# Fitting an antibody to a bacterial plasmid stabilization protein

The site on this bacterial plasmid stabilization protein poses a problem of mixed chemistry. A helix sets glutamates among leucines and aromatic side chains, a neighboring strand offers backbone hydrogen bonds, and a loop carries positively charged arginines. An antibody Fv must meet all of these at once, and any polar group it buries needs a partner to replace the water it loses.

Target sequence: MKHIIVHSEAELELWQAVEYYEAKRVGLGLNLEQEVSHALADIQEAPDRWPKRSYGTICRLLRRFPYAIYYLEVQDVTWVVAVAHTSRRPYYWRNRMKSNI

Starting antibody: VH: EVKLEESGGGLVQPGGSMKLSCVASRFDIEDYAMNWVRQSPEKGLEWVAQIRQAHPSPATHYAESVKGRFTISRDDSKSSVYLQMNNLRAEDTGIYYCTGNSLRNWGQGTLVTVSA VL: DIVMTQAAPSVPVTPGESVSISCRSSKSLLGFLNIYGLYWFLQRPGQSPQLLIYRASDRASGVPDRFSGSGSGTAFTLRISRVEAEDVGVYYCMQIKRLPRTFGAGTKLELK

Predicted complex (target, then binder):
């Protein structure tokens, strides 16, 4: 399986999303965490299964939450660049794609 | 490079009000949560408030010690974050920092002194 | 609230020596993919806090490799090898796993 590396900004997006849902109802943030974990496992099994997007990224939309995981496949690494709410401005994370990750 | 500048601090009496501002340059704050963190000799660093990015919702969160007295807000068209502080107490004295989402960028701080 | 404890309020050190600074949390900081929500900051005299370490062990951009972080669960360590004069200041740990964000009380690094 490929190693997963999460961009520091994507990590913070995940923490904030979990906090948001946990504040709405105890345990809802856990449900989001579990769905993200399952989505990442699916990506590790079949990284090319989901739609390609701009900047060389692949987008995996979550089923039960309005979030998408944006990632790249580089040799033996899956780089998660964003955990983006679907109403956010498209490609707001594009500057994370610069050479000095 | 990203620059955050806090302003609006000063001397105020207990029970008074004050509004802090934080202006970001070379950084589109619209896409990021923003925080206020304060520092005093007695309590060290203390997270005060957070406001999330406007989409999907600019939800706000507060430390228990300031809840009901402080209000964080944002004006993304001015690249600014604000902290309205009401009913100030001596224990609110400290240096107030504005920080970005990743906690990599901190302003220089603005001093708030609450003293009779 | 997650309580962050830095047991040592200060640590004296001779330039060139190595030092370790400890931080404990009242609850596990383990997150997704074994990523820990634990940050380390340095505040030099008269300056704002500067991020040194995120995710317990990842150095922030521009931070020298003589700084390293380690730990898991509830116990974390910042190690500074070959301490230099500019390393003087107060070191804080902070957790980002839960709101409210909470900091340790700080550990002051002092030259002997």
């Amino acid at each position: 399986m490929k190693h997963i590396i999460v961009h520091s900004e994507a990590e913070l997006e995940l923490w904030q999303a979990v906090e948001y849902y946990e504040a709405k109802r105890v345990g809802l943030g856990l449900n989001l965490e579990q769905e993200v974990s399952h989505a990442l496992a699916d990506i590790q099994e079949a990284p090319d299964r989901w739609p390609k997007r701009s900047y060389g990224t692949i987008c995996r939309l979550l089923r039960r939450f309005p979030y998408a995981i944006y990632y790249l496949e580089v040799q033996d690494v899956t780089w998660v660049v964003a955990v983006a709410h679907t109403s956010r401005r498209p490609y707001y994370w594009r500057n994370r794609m610069k050479s000095n990750i | 490079e990203v620059k955050l500048e806090e302003s609006g601090g000063g001397l105020v009496q207990p029970g008074g009000s004050m509004k802090l501002s934080c202006v970001a340059s070379r950084f589109d704050i619209e896409d990021y949560a923003m925080n206020w963190v304060r520092q005093s000799p007695e309590k060290g660093l203390e997270w005060v408030a957070q406001i999330r990015q406007a989409h999907p919702s600019p939800a706000t969160h507060y430390a228990e010690s300031v809840k009901g007295r402080f209000t964080i807000s944002r004006d993304d068209s001015k690249s600014s974050v604000y902290l309205q502080m009401n009913n100030l107490r001596a224990e609110d004295t400290g240096i107030y920092y504005c920080t970005g989402n990743s906690l990599r960028n901190w302003g220089q701080g603005t001093l708030v002194t609450v003293s009779a | 609230d997650i309580v962050m404890t830095q047991a040592a309020p200060s640590v004296p050190v001779t330039p060139g020596e190595s030092v370790s600074i400890s931080c404990r949390s009242s609850k596990s900081l383990l997150g997704f993919l074994n990523i820990y929500g634990l940050y380390w900051f340095l505040q030099r005299p008269g300056q704002s806090p500067q991020l040194l370490i995120y995710r317990a062990s990842d150095r922030a951009s521009g931070v020298p490799d003589r700084f390293s972080g380690s730990g898991s669960g509830t116990a974390f360590t910042l190690r500074i090898s070959r301490v230099e004069a500019e390393d003087v200041g107060v070191y804080y740990c902070m957790q980002i796993k839960r709101l409210p964000r909470t900091f340790g009380a700080g550990t002051k690094l002092e030259l002997k």

Every structure and every effect on binding described here is inferred by computation, and none is observed in an experiment. Numbering runs sequentially along each chain. Residues marked heavy or light belong to the antibody, and all others to the target. Each mutant is made from the incumbent, the best design so far, and compared with it.

## Light CDR1 and heavy CDR2, at either end of the site

The first mutant, light I35→Y, comes out ahead in the prediction and becomes the incumbent. Isoleucine lies against target V6 and E11. Tyrosine keeps those contacts and adds a hydrogen bond to the backbone of V6. A ring with a polar tip plausibly suits a strand edge, where nonpolar side chains sit beside backbone groups in need of partners.

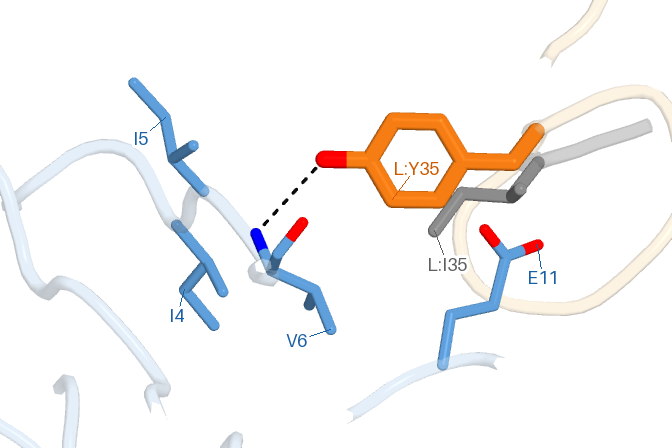
Light I35→Y beside target V6 and E11, with the old side chain gray, the new one orange and target residues blue. These views use one predicted model apiece and draw its polar contacts as dashes; the text counts only contacts that most of the models share.

Heavy H55→K together with light Y35→K gives a poorer predicted binder, and neither swap is kept. Heavy 55 only grazes target S87 and R88, whether it is histidine or lysine. At light 35, lysine gives up the tyrosine's packing and hydrogen bond without finding a lasting partner. That loss is the more visible explanation, although this mutant cannot separate the two swaps.

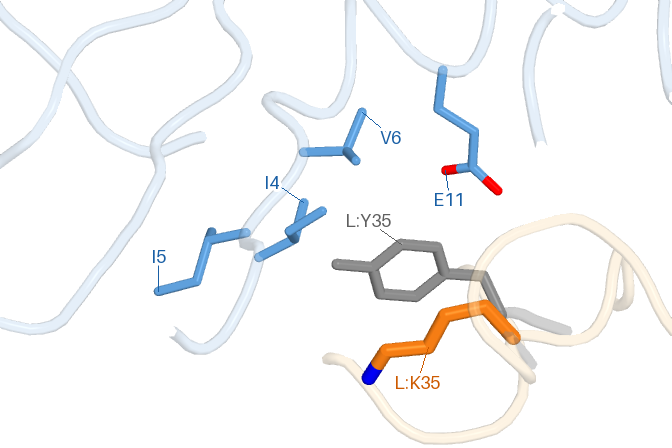
Light Y35→K near target V6 and E11.

With heavy R52→K, the prediction is essentially unchanged and the incumbent stays. Arginine rests against target Q16 and Y20 and hydrogen-bonds to the Q16 backbone. Lysine still touches and bonds to Q16 but lets go of Y20, so the guanidinium group appears replaceable.

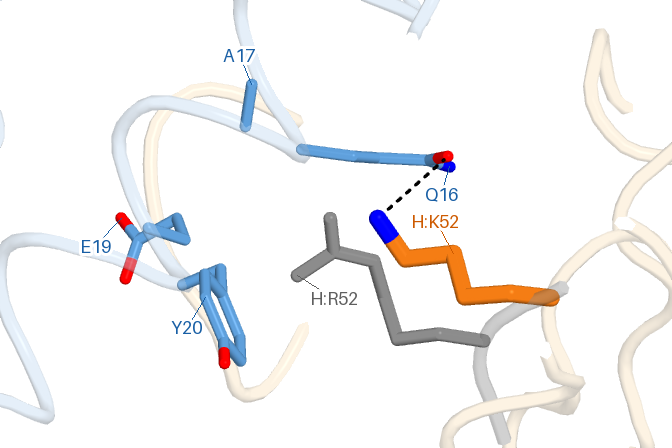
Heavy R52→K near target Q16 and Y20.

Light L33→K also finishes level in the prediction and is set aside. Leucine touches target I4, whereas lysine lies against L40. The methylene groups of lysine can supply nonpolar contact, so this may be an even exchange of one hydrophobic neighbor for another.

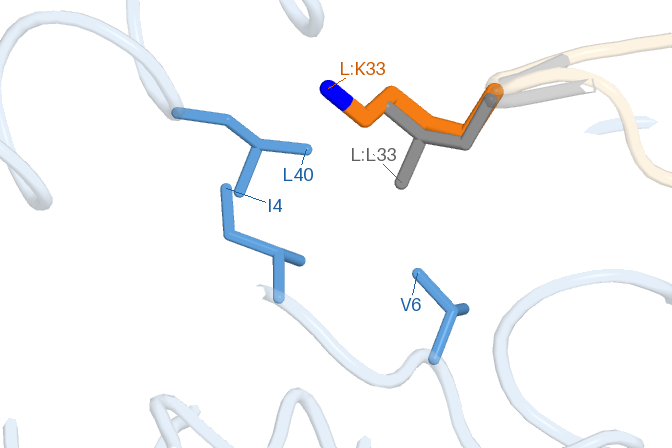
Light L33→K near target I4 and L40.

The predicted effect of heavy R52→M is neutral, so arginine remains. Methionine stays against target Q16 but has neither the backbone hydrogen bond nor the Y20 contact. Their loss carries no evident cost, which suggests that this position needs no charge or hydrogen-bond donor.

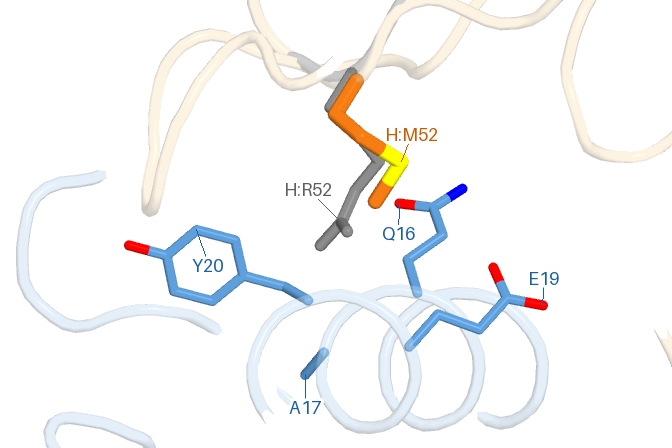
Heavy R52→M near target Q16 and Y20.

Heavy R52→L yields a better predicted binder and takes over as the incumbent. Leucine, like methionine, keeps only the packing against target Q16. Elsewhere, heavy N101 gains contact with L12 and a hydrogen bond to Q16, while heavy R104 loses its salt bridge to E9 and light R55 its bond to the H7 backbone. These exchanges do not clearly explain the gain. A compact, branched side chain may simply settle here more easily than flexible arginine, lysine or methionine.

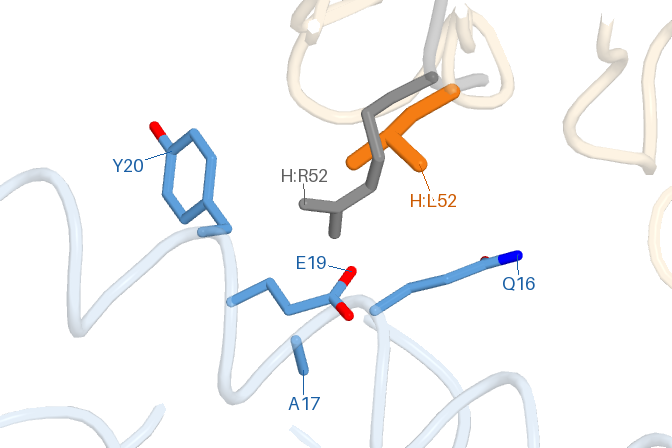
Heavy R52→L near target Q16 and Y20.

## The light chain along the helix

Light K97→R makes no appreciable difference to the prediction and is not adopted. Lysine has no persistent partner in this incumbent, while arginine lies against target W15, as flat guanidinium groups often do with aromatic rings. Heavy S102 meanwhile loses a hydrogen bond to E9, which may offset the new contact.

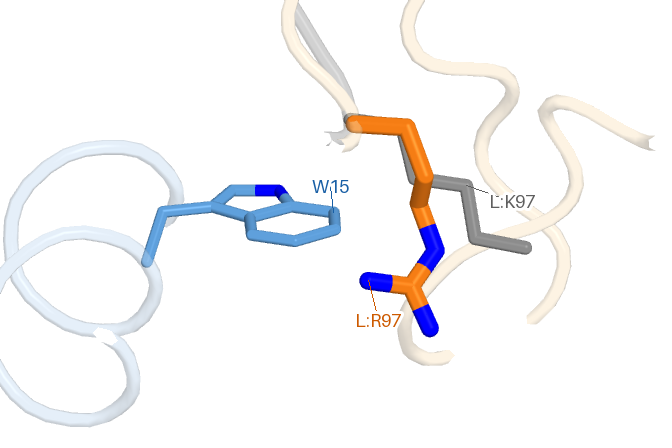
Light K97→R beside target W15.

Light R55→N comes out far behind in the prediction and is discarded. Arginine in this CDR2 position hydrogen-bonds to the backbone of target V6, lies against S8 and forms a salt bridge with E11. The shorter, neutral asparagine holds none of them. The antibody also settles differently on the target, and the heavy chain loses polar links to R88, Q16 and E9. The arginine therefore seems to help position the whole Fv.

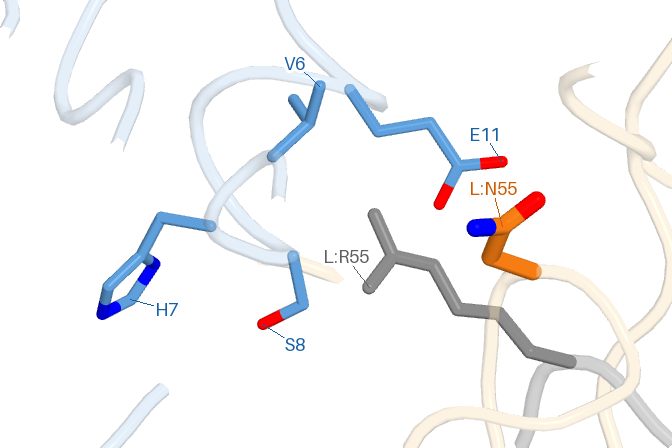
Light R55→N near target V6, S8 and E11.

## The heavy chain between the basic loop and Y20

For heavy D31→N the prediction is a draw, and aspartate stays. The salt bridges to target R88 and R89 disappear, but asparagine hydrogen-bonds to R88, lies against it, and preserves both the backbone hydrogen bond and the Y92 contact. A neutral group of similar shape seems able to stand in for the charge.

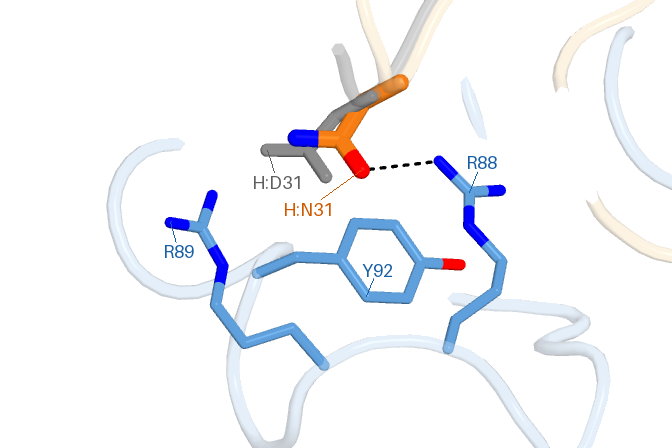
Heavy D31→N beside target R88, R89 and Y92.

Heavy P56→T has a negative predicted effect and is dropped. Proline rests against target H85, whereas threonine makes no lasting contact, and heavy N101 loses its hold on L12 and Q16. Proline restricts backbone rotation, so replacing it may loosen CDR2 as well as remove a contact.

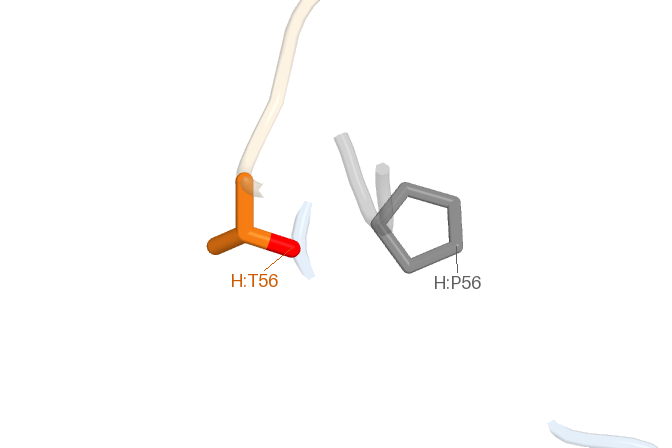
Heavy P56→T, with the old binder overlaid on the new pose and no target residue near enough to be drawn.

Next door, heavy S57→G has a positive predicted effect and joins the incumbent. Serine and glycine both merely brush target Y20. Heavy R104 regains its salt bridge to E9, but heavy D31 loses its bridge to R88, heavy P56 leaves H85 and heavy N101 leaves L12. The contacts do not account for the improvement. Glycine can adopt backbone angles that strain other residues, and it may ease the turn after the proline.

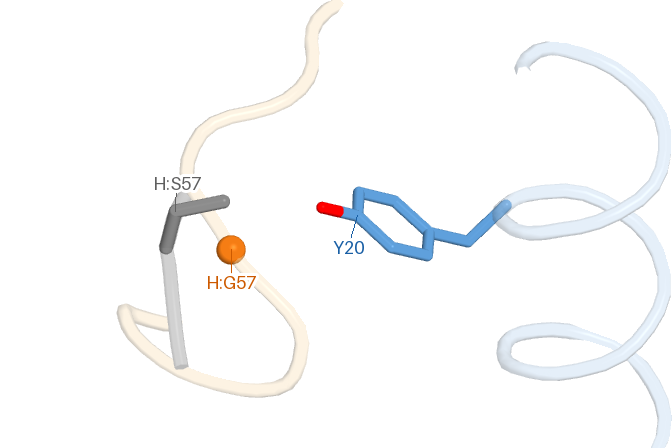
Heavy S57→G near target Y20.

## The strand edge and the helix face

Light Y35→K, now on its own, is a much poorer predicted binder, and tyrosine is retained. The V6 backbone bond and the packing against target V6 and E11 give way to a glancing contact with E11. This swap alone is thus enough to do damage in the model. Placing a positive charge near a glutamate does not guarantee a salt bridge.

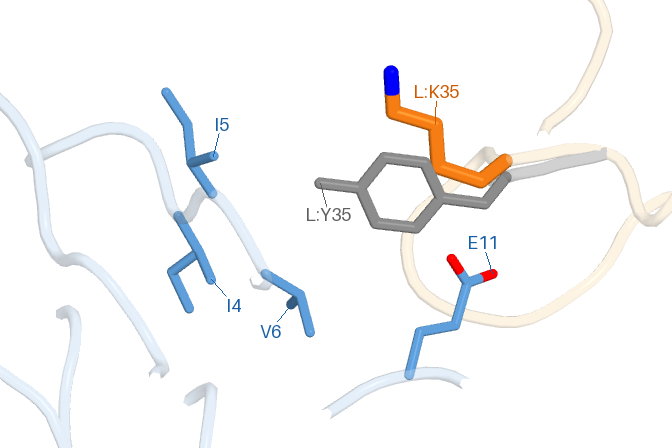
Light Y35→K as a single swap, near target V6 and E11.

The pair light K97→R and light L99→F moves ahead in the prediction, and both are carried forward. In this background light 97 touches target W15 before and after, and light 99 likewise stays against E19. Heavy D31 recovers its salt bridge to R88. Broader, flatter side chains may cover the helix better. The earlier neutral result for light K97→R points toward the phenylalanine, but that test used a different incumbent and light L99→F is never tried alone, so the credit stays with the pair.

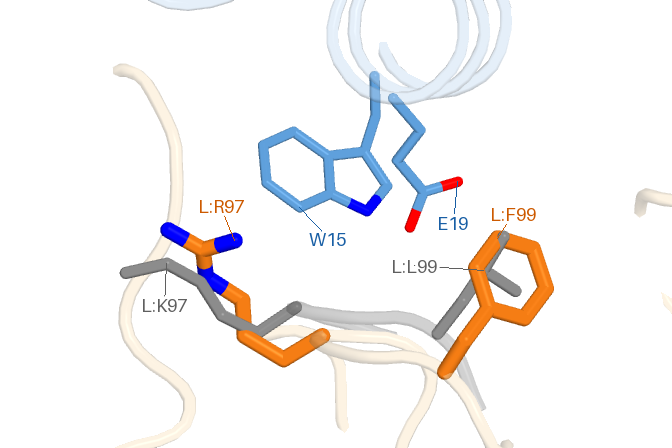
Light K97→R and light L99→F beside target W15 and E19.

## CDR2 of each chain and the neighboring CDR1 loops

Heavy P56→F falls behind in the prediction, leaving proline in place. Proline now lies against target Y20. Phenylalanine keeps that contact and adds A17, but heavy H55 comes away from S87. Since both a small polar replacement and a large aromatic one fare poorly, proline's value probably lies in shaping the loop.

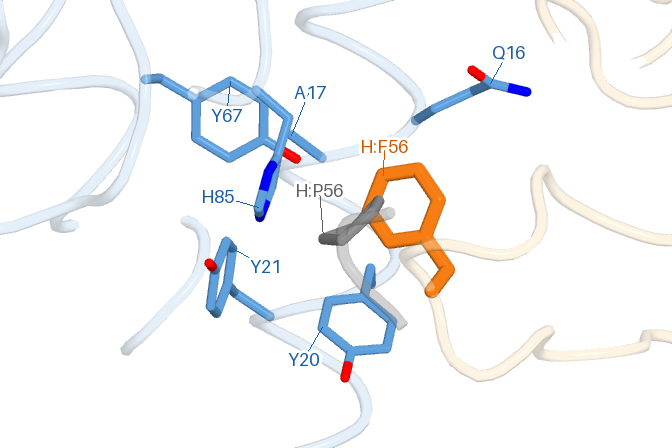
Heavy P56→F near target A17, Y20 and H85.

The predicted effect of light R55→T is strongly negative, and the swap is rejected. Threonine still touches target E11, but the salt bridge, the S8 contact and the hydrogen bonds to the V6 and H7 backbone are gone. Light Y35 also loses its bond to V6. As with asparagine, a short polar side chain apparently cannot span strand and helix or support the neighboring tyrosine.

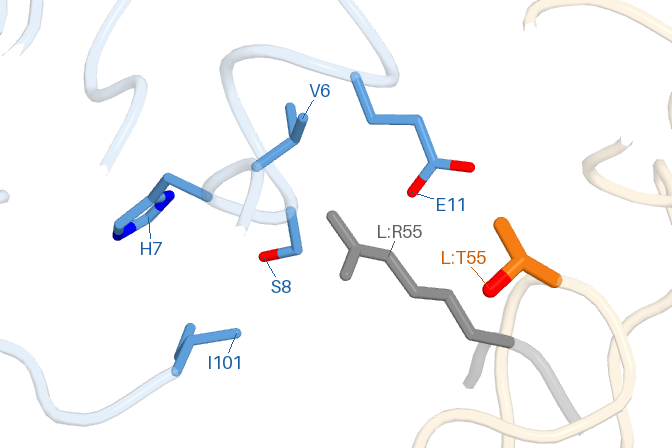
Light R55→T near target V6, H7, S8 and E11.

Combining heavy H55→P with light G31→R produces a better predicted binder, which becomes the incumbent. Proline keeps the histidine's contacts with target H85, S87 and R88, and the adjacent heavy P56 gains a backbone hydrogen bond to Y20. Where glycine had no stable contact, light R31 forms a salt bridge with E11 and lies against W15. Heavy D28 loses its bridge to R89. A stiffer loop and a well-placed arginine are both plausible contributors, and neither is tested alone.

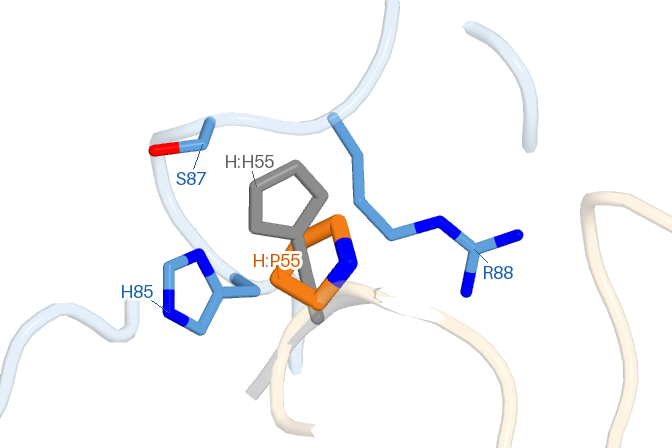
Heavy H55→P beside target H85, S87 and R88.

Heavy D28→N leaves the prediction about where it was and is not kept. Aspartate by now only skims target R89, and asparagine does the same. With the salt bridge already absent, removing the charge presumably costs little.

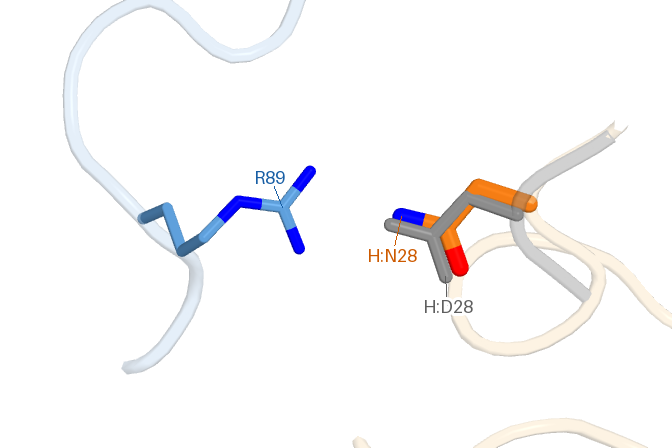
Heavy D28→N near target R89.

Light Y35→Q comes out behind in the prediction, so the incumbent stands. Glutamine touches target E11 but loses both the packing and the backbone bond at V6. Light R55 also loses its V6 bond and its packing against E11, and light F32 leaves L40. Hydrogen-bonding ability alone appears insufficient, and the ring may help hold its neighbors in place.

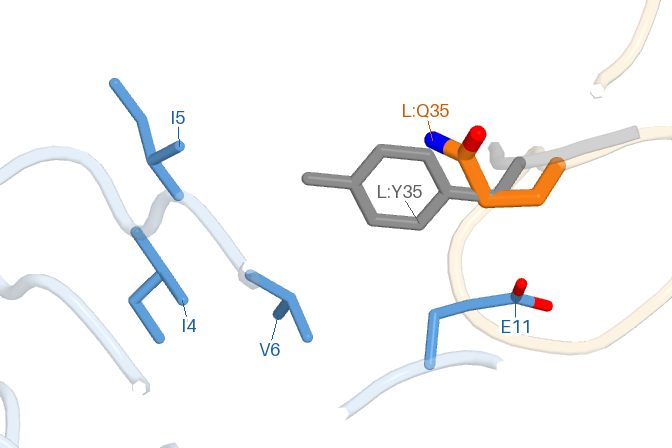
Light Y35→Q near target V6 and E11.

## The assembled interface

The best design overall carries heavy R52→L, H55→P and S57→G with light G31→R, I35→Y, K97→R and L99→F. It is a far better predicted binder than the starting antibody, and its interface is modelled with confidence.

Final antibody: VH: EVKLEESGGGLVQPGGSMKLSCVASRFDIEDYAMNWVRQSPEKGLEWVAQILQAPPGPATHYAESVKGRFTISRDDSKSSVYLQMNNLRAEDTGIYYCTGNSLRNWGQGTLVTVSA VL: DIVMTQAAPSVPVTPGESVSISCRSSKSLLRFLNYYGLYWFLQRPGQSPQLLIYRASDRASGVPDRFSGSGSGTAFTLRISRVEAEDVGVYYCMQIRRFPRTFGAGTKLELK

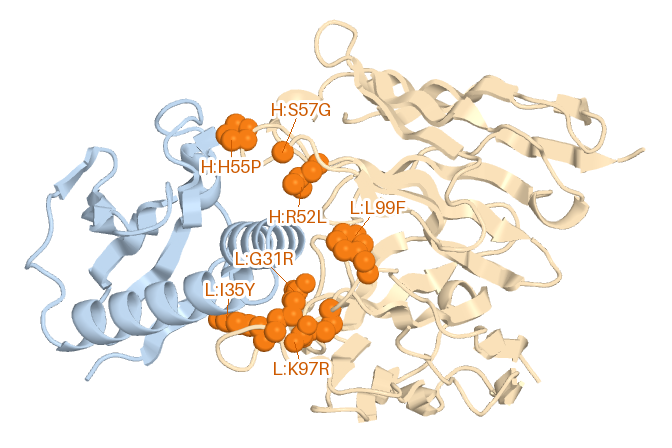
The final complex, with the target pale blue, the antibody pale orange and side chains that differ from the start shown as orange spheres.

## What this target asks of a binder

The predictions depend most clearly on the junction of strand and helix around target V6, S8 and E11. They favor tyrosine at light 35 for packing and a backbone hydrogen bond, and arginine at light 55 for its reach across both elements. They disfavor lysine or glutamine at the former and short polar residues at the latter.

Along the helix, the favored design places arginines at light 31 and 97 against target W15, with light R31 also pairing with E11, and phenylalanine at light 99 against E19. All of these arrive in paired swaps, so their individual worth is uncertain. Light F32 covers the patch around L14, V36 and L40, while light R101 and heavy R104 pair with E19 and E9, though these positions are never varied.

Near target Q16 and Y20, the predictions favor compact leucine at heavy 52, proline at heavy 56 and glycine at heavy 57, with proline at heavy 55 supported only alongside light R31. Threonine and phenylalanine are disfavored at heavy 56. At R88 and R89, heavy E30 and D31 supply complementary charge, but asparagine is tolerated at either heavy 28 or heavy 31. Across this site, the predictions favor side chains whose shape and reach fit their neighbors, and charge alone is a poor guide.